# Side-chain substitutions in a minibinder for a START-like protein

The target is a START-like domain-containing protein from Cytophagales.

Target sequence: MSKFEYNAEYEIRAAVKMVYPYIASPQGLEEWFADRVEVLNEKFLNIHWDNEQHMTKIVSQRNNSMIRFQFVESMDEAKTKAQKKDNNFLELKLNYSELTDTTYLLITDYSEMNDEEVLKELWDGLVETLREKLGA

Starting minibinder: MESRFKREIYRLVRLWYRFGSPPSEEDAELIRAALSAARSGSEEDQERLLAELRRVMRRARRERAARR

Folding the sequences together gives this model.
């Protein structure tokens, strides 16, 4: 089973505390990343794209710093397979430069997709929307 | 007002790469054309390419299910 890691970095001209809700809350993600985000419980979200539901588990989170989502088929899969096999996740991380009052969004995207050109165009477009929502 | 076709194109492509097989060369060309239309194309082109992208996505989803 092939894994492919895609990494990207974007400058966001907004304070970390303003950016973090957009990457780590249902309401924030709905502004740029997803059509709708439904909370199932403390650790599980349903992310909706094009009328399809995709279950994710929040596997790691540090306030104002990072969040990592793992995409799973079911809660049963999340309990057993996610611990053994960490091959479909998305990590969003924020680094702040005190010199320029500038936040950097770092994306680590593990999946079975290996077309970097497509991924770059996709993330460029998504982050452009994020910047618009932030007024940055 | 931002085009709803643009937003849907981006999200469909992400859905494909997250859950689909790597695209064939023809499918990759369609994806790139759809992304190009999302960035700088007309709404008519966006709508047309979105419809084509949906057809390809359904096929890719069926192929993934069949490999299980």
């Amino acid at each position: 089973m092939s894994k492919f890691e895609y990494n990207a970095e974007y400058e966001i001209r907004a304070a970390v505390k303003m950016v973090y809700p957009y990457i780590a809350s249902p309401q924030g993600l709905e502004e740029w990343f997803a059509d709708r985000v439904e909370v199932l419980n403390e650790k599980f979200l349903n992310i909706h794209w094009d009328n399809e539901q995709h279950m994710t588990k929040i596997v790691s989170q540090r306030n104002n710093s990072m969040i990592r989502f793992q995409f799973v088929e079911s809660m049963d899969e999340a309990k057993t397979k996610a611990q053994k096999k960490d091959n479909n996740f998305l990590e969003l991380k924020l680094n702040y430069s005190e010199l320029t009052d500038t936040t950097y969004l770092l994306i680590t995207d593990y999946s079975e997709m290996n077309d970097e050109e497509v991924l770059k165009e996709l993330w460029d477009g998504l982050v452009e929307t994020l910047r618009e929502k932030l007024g940055a | 007002m931002e085009s709803r076709f643009k937003r849907e194109i981006y999200r469909l492509v992400r859905l494909w790469y997250r859950f689909g097989s790597p695209p064939s060369e023809e499918d990759a060309e369609l994806i790139r054309a759809a992304l190009s239309a999302a960035r700088s194309g007309s709404e008519e082109d966006q709508e047309r390419l979105l419809a084509e992208l949906r057809r390809v996505m359904r096929r890719a989803r069926r192929e993934r299910a069949a490999r299980r």

Every structure and binding outcome described here is computed rather than measured.

## P22->W

What does P22->W do in the binder's loop after helix 1? Predicted binding is weaker than for the starting design. Proline only grazes target E112 and M113, and the variant has no reliable placement. Proline may matter more for loop shape than for contact.

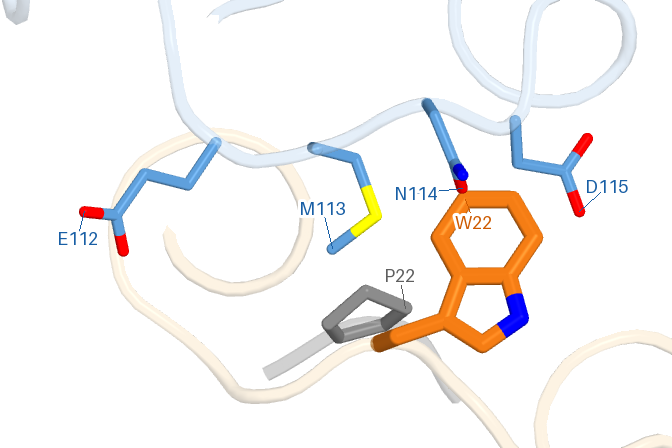
P22->W overlaid on the earlier design's pose near target E112 and M113, with the old side chain gray, the new one orange and target residues blue. Each close-up shows one of several predicted models, with close polar atoms joined by dashes; the description keeps to bonds found in a majority of the models.

## Y17->L/R32->L

How do leucines fare at binder Y17 in helix 1 and R32 in helix 2? The variant underperforms the starting design in silico. Y17 rests on target M113, L119 and L122, while R32 only skims D115, E117 and V118. Leucine may cover that hydrophobic patch less fully than tyrosine, but the pose is uncertain and neither substitution is isolated.

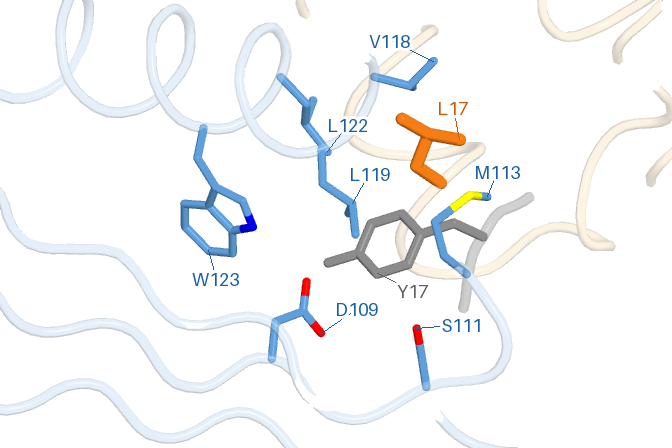
Y17->L beside target M113, L119 and L122.

## F19->H

What follows from F19->H in binder helix 1? Predicted affinity decreases. Phenylalanine lies against target W49, H54 and F71. Histidine's smaller, more polar ring probably suits this aromatic cluster less, though its contacts cannot be reliably modelled.

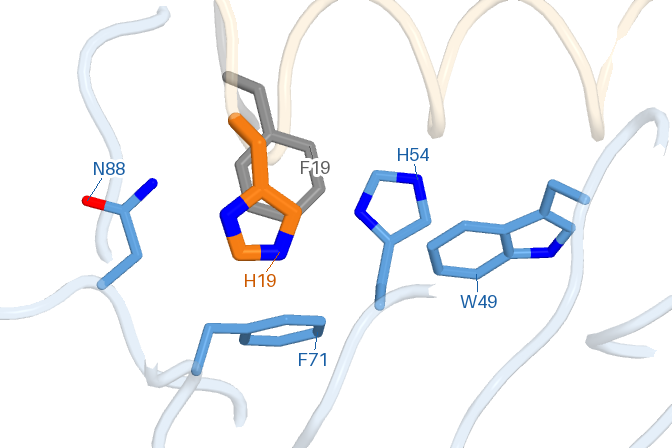
F19->H beside target W49, H54 and F71.

## R11->K/R18->Q

What happens when binder helix 1 takes R11->K/R18->Q? The variant outperforms the starting design in silico and becomes the best design so far. Lysine keeps arginine's salt bridge to target D35 and its packing on W49. Glutamine still touches target F71 but gives up arginine's links to N88, D109 and the Y110 backbone.

Binder R14 also loses contact with target W123, and binder E8 nears the like-charged D35. These contacts do not explain the gain, and neither substitution can be credited alone. Both are carried forward.

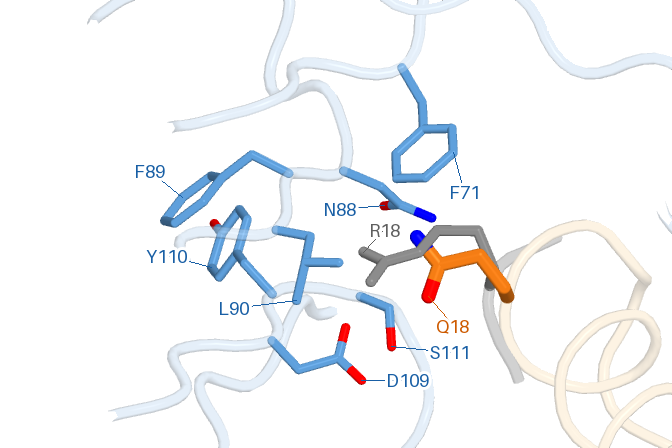
R18->Q beside target F71, N88, D109 and Y110.

## Y10->R

How does Y10->R in binder helix 1 compare with the best design so far? Predicted binding is much weaker. Tyrosine lies over target L122 and G125, where the absence of a glycine side chain leaves room for a flat ring. The variant has no dependable pose, but flexible, charged arginine is plausibly a poor substitute there.

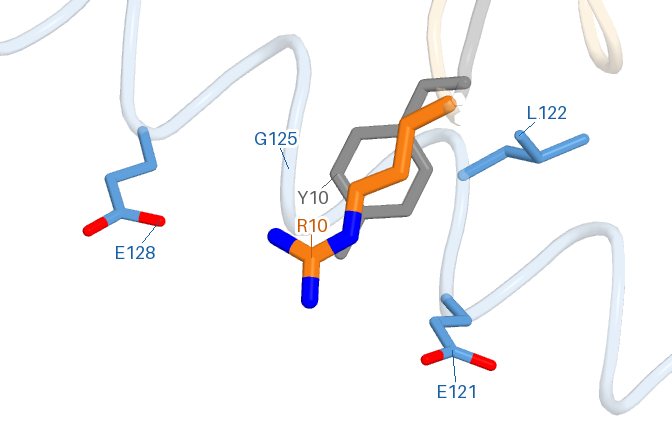
Y10->R beside target L122 and G125.

## V13->F

What is the effect of V13->F, one turn further along the binder helix? Predicted affinity decreases sharply. Valine sits against target L122. Phenylalanine is also hydrophobic, so its bulk is the likelier problem, although no trustworthy pose is available to show crowding.

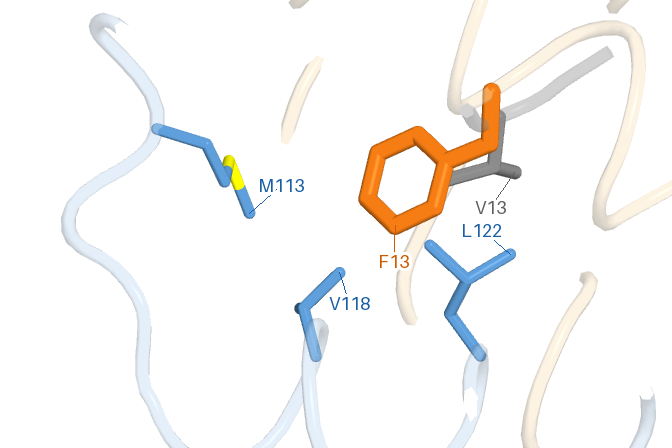
V13->F beside target M113, V118 and L122.

## M1->R/E2->Y

How does M1->R/E2->Y fare at the binder's N-terminus? It underperforms in silico. M1 hardly reaches target E132, and binder E2 sits near that same negative charge. The substitutions might be expected to ease repulsion, yet the variant cannot be placed reliably and the contacts leave the loss unexplained.

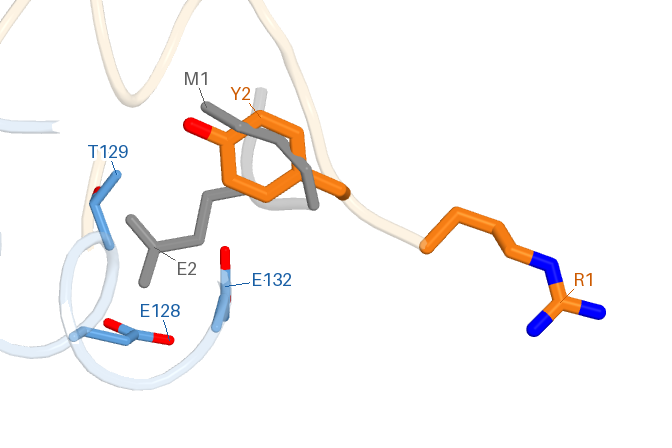
M1->R/E2->Y near target E128, T129 and E132.

## F19->V/R64->V

What do valines do at binder F19 in helix 1 and R64 in helix 3? Predicted binding is far weaker. In the best design so far, F19 contacts target H54 and R64 forms a salt bridge with target E52. Valine offers neither a ring nor a charge, so either loss could contribute. The new contacts are uncertain.

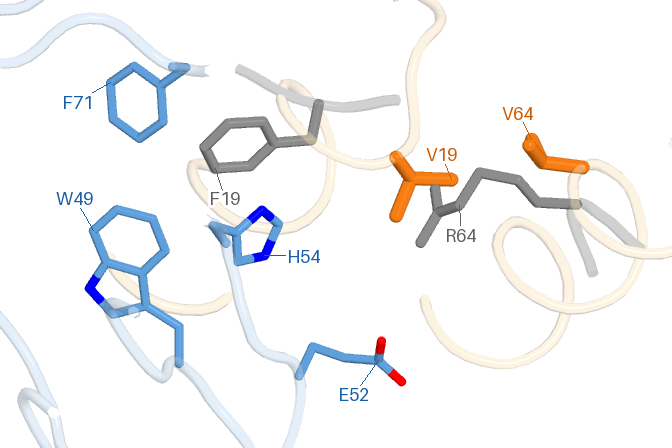
F19->V/R64->V near target W49, E52, H54 and F71.

## R61->A

What comes of R61->A in binder helix 3? Predicted affinity decreases. Arginine forms salt bridges with target D50 and E52, hydrogen-bonds to the D50 backbone and leans on E52. No clear pose emerges, but alanine lacks the length and charge for those interactions.

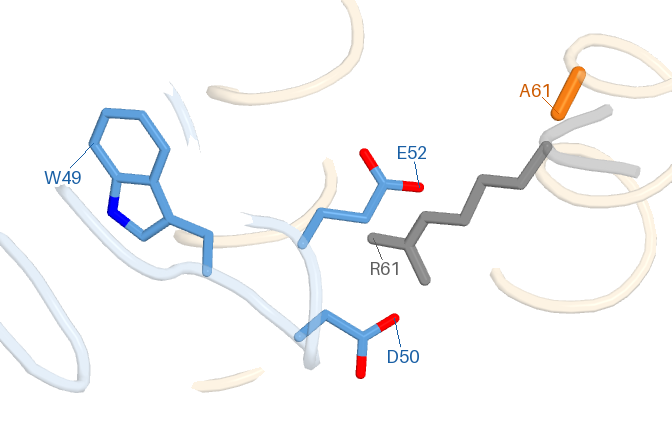
R61->A beside target D50 and E52.

## M1->T

How does the binder respond to M1->T at its first residue? The variant underperforms in silico and has no settled placement. Methionine only brushes target E132, so the contacts give no clear reason.

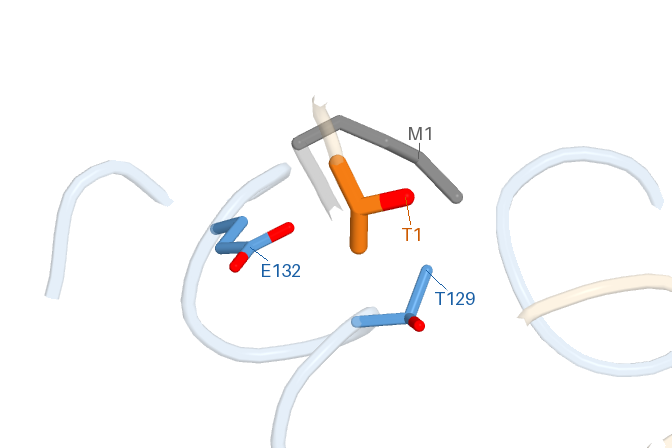
M1->T near target T129 and E132.

## R61->Q

What about R61->Q in binder helix 3? Predicted binding is weaker, with an uncertain pose. Glutamine can donate hydrogen bonds but cannot replace arginine's salt bridges to target D50 and E52. Together with the alanine variant, this suggests that positive charge or long reach matters here.

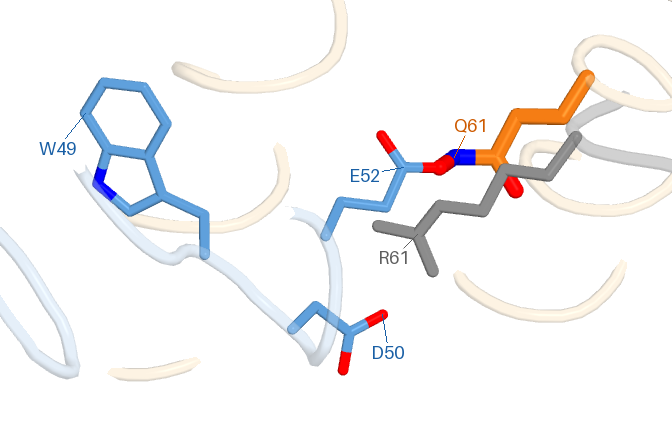
R61->Q beside target D50 and E52.

## R54->G

What does R54->G do in the same binder helix? Predicted affinity decreases steeply. Arginine pairs with target D50, whereas glycine has no side chain and tends to destabilize helices. With no reliable pose, either effect remains a possible cause.

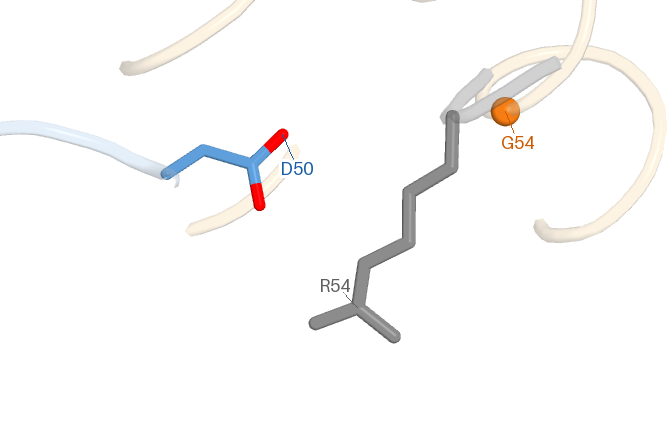
R54->G beside target D50.

## R14->F

How does R14->F fare in the middle of binder helix 1? It outperforms the best design so far by a wide margin in silico and takes its place. Arginine touches target W49 and forms a salt bridge with D109. Phenylalanine gives up that bridge and nestles among target F33, W49, L122 and W123. Filling this hydrophobic pocket appears to be worth more than the charge pair.

Binder Q18 also gains a hydrogen bond to target N88, while binder K11 and E2 settle against target F33 and E132, respectively. F14 is carried forward with K11 and Q18.

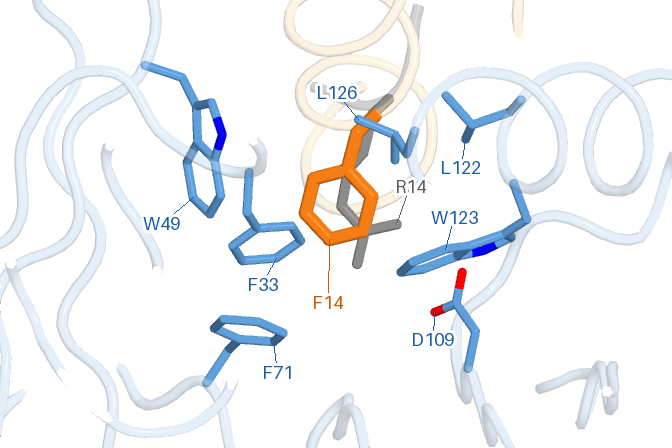
R14->F among target F33, W49, D109, L122 and W123.

## Y10->H/F14->W

What follows from changing two rings in binder helix 1 with Y10->H/F14->W? Predicted binding is much weaker, and the binder shifts on the target. Tyrosine covers target L122, G125 and L126, whereas histidine meets V118, E121 and L122. Tryptophan keeps phenylalanine's contacts with target F33, W49 and L122, loses W123, reaches F71 and L90, and hydrogen-bonds to D109.

Binder V13, Y17 and Q18 gain contacts, while binder E2 and K11 lose some. The larger ring at 14 may displace the helix, or the smaller one at 10 may anchor it less well. This variant cannot separate the two.

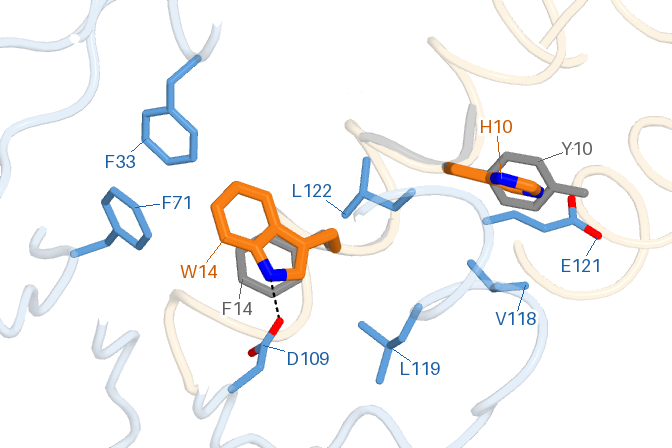
Y10->H/F14->W near target F33, F71, D109 and L122, with the old binder overlaid on the new pose.

## E2->I/R54->K

What does E2->I/R54->K do at the binder's N-terminus and in helix 3? Predicted affinity is essentially unchanged, so neither substitution is kept. Isoleucine removes the like-charge pairing with target E132 and rests on E128, T129 and E132, while binder K6 gains a salt bridge to E128. Lysine scarcely reaches target D50, which arginine bridges. Gains and losses may cancel, or both may be small.

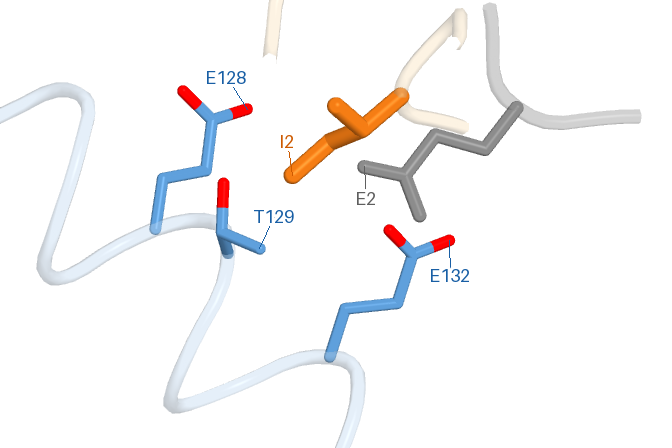
E2->I beside target E128, T129 and E132.

## F19->H/R54->I

How does F19->H/R54->I, in binder helices 1 and 3, compare? It underperforms badly in silico and cannot be placed reliably. The substitutions remove the phenyl ring against target W49, H54 and F71 and the charge paired with target D50. F19->H alone lowers predicted affinity in the starting design, so it probably contributes, but isoleucine's share is unknown.

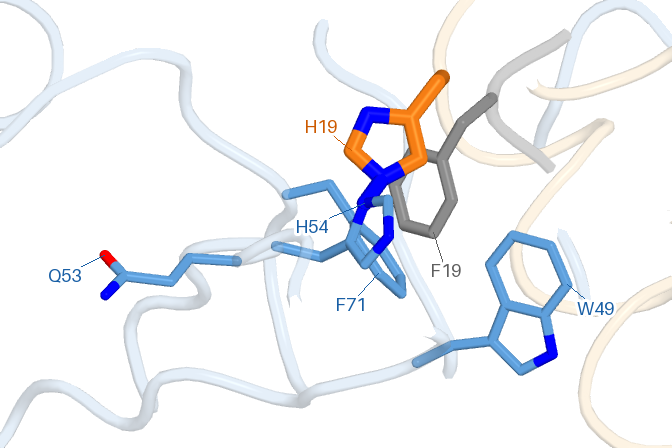
F19->H near target W49, Q53, H54 and F71.

## The overall best design

The best design carries R11->K/R14->F/R18->Q. Its interface is confidently modelled, and its predicted binding is far stronger than that of the starting design.

Final sequence: MESRFKREIYKLVFLWYQFGSPPSEEDAELIRAALSAARSGSEEDQERLLAELRRVMRRARRERAARR

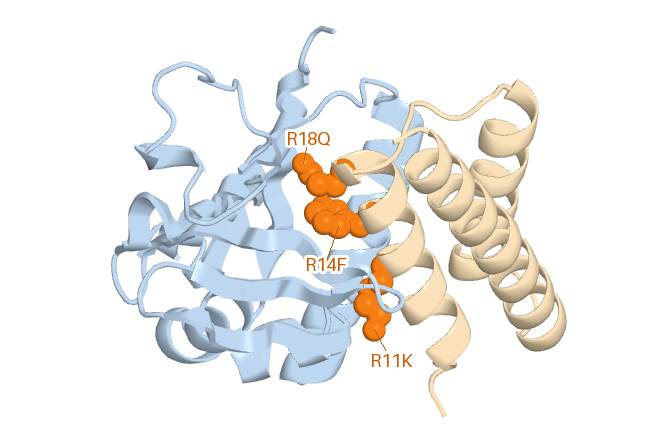
The final complex, with the target pale blue, the binder pale orange and the side chains of R11->K/R14->F/R18->Q as orange spheres.

## What this target wants from a binder

The predictions favor a hydrophobic face on binder helix 1, centred on phenylalanine at 14 in the pocket of target F33, W49, L122 and W123. Around it they favor tyrosine at 10 over target L122 and G125, compact valine at 13, and phenylalanine at 19 against target W49, H54 and F71. Tyrosine at 17 covers target M113 and L119, though it is never changed alone.

At the polar edges, the favored pair is lysine at 11, bridging to target D35, and glutamine at 18, hydrogen-bonding to target N88 and D109. Binder helix 3 presents arginines at 54, 58, 61 and 64 to the acidic target D50 and E52. The case for charge is clearest at 61, while lysine at 54 is tolerated alongside E2->I.

The predictions argue against extra bulk at 13, arginine at 10, histidine at 19, glycine at 54, neutral residues at 61, and Y10->H/F14->W together. Even the lightly contacting binder M1 and P22 lose predicted affinity with the substitutions tried, so a slight contact does not make a position free to change.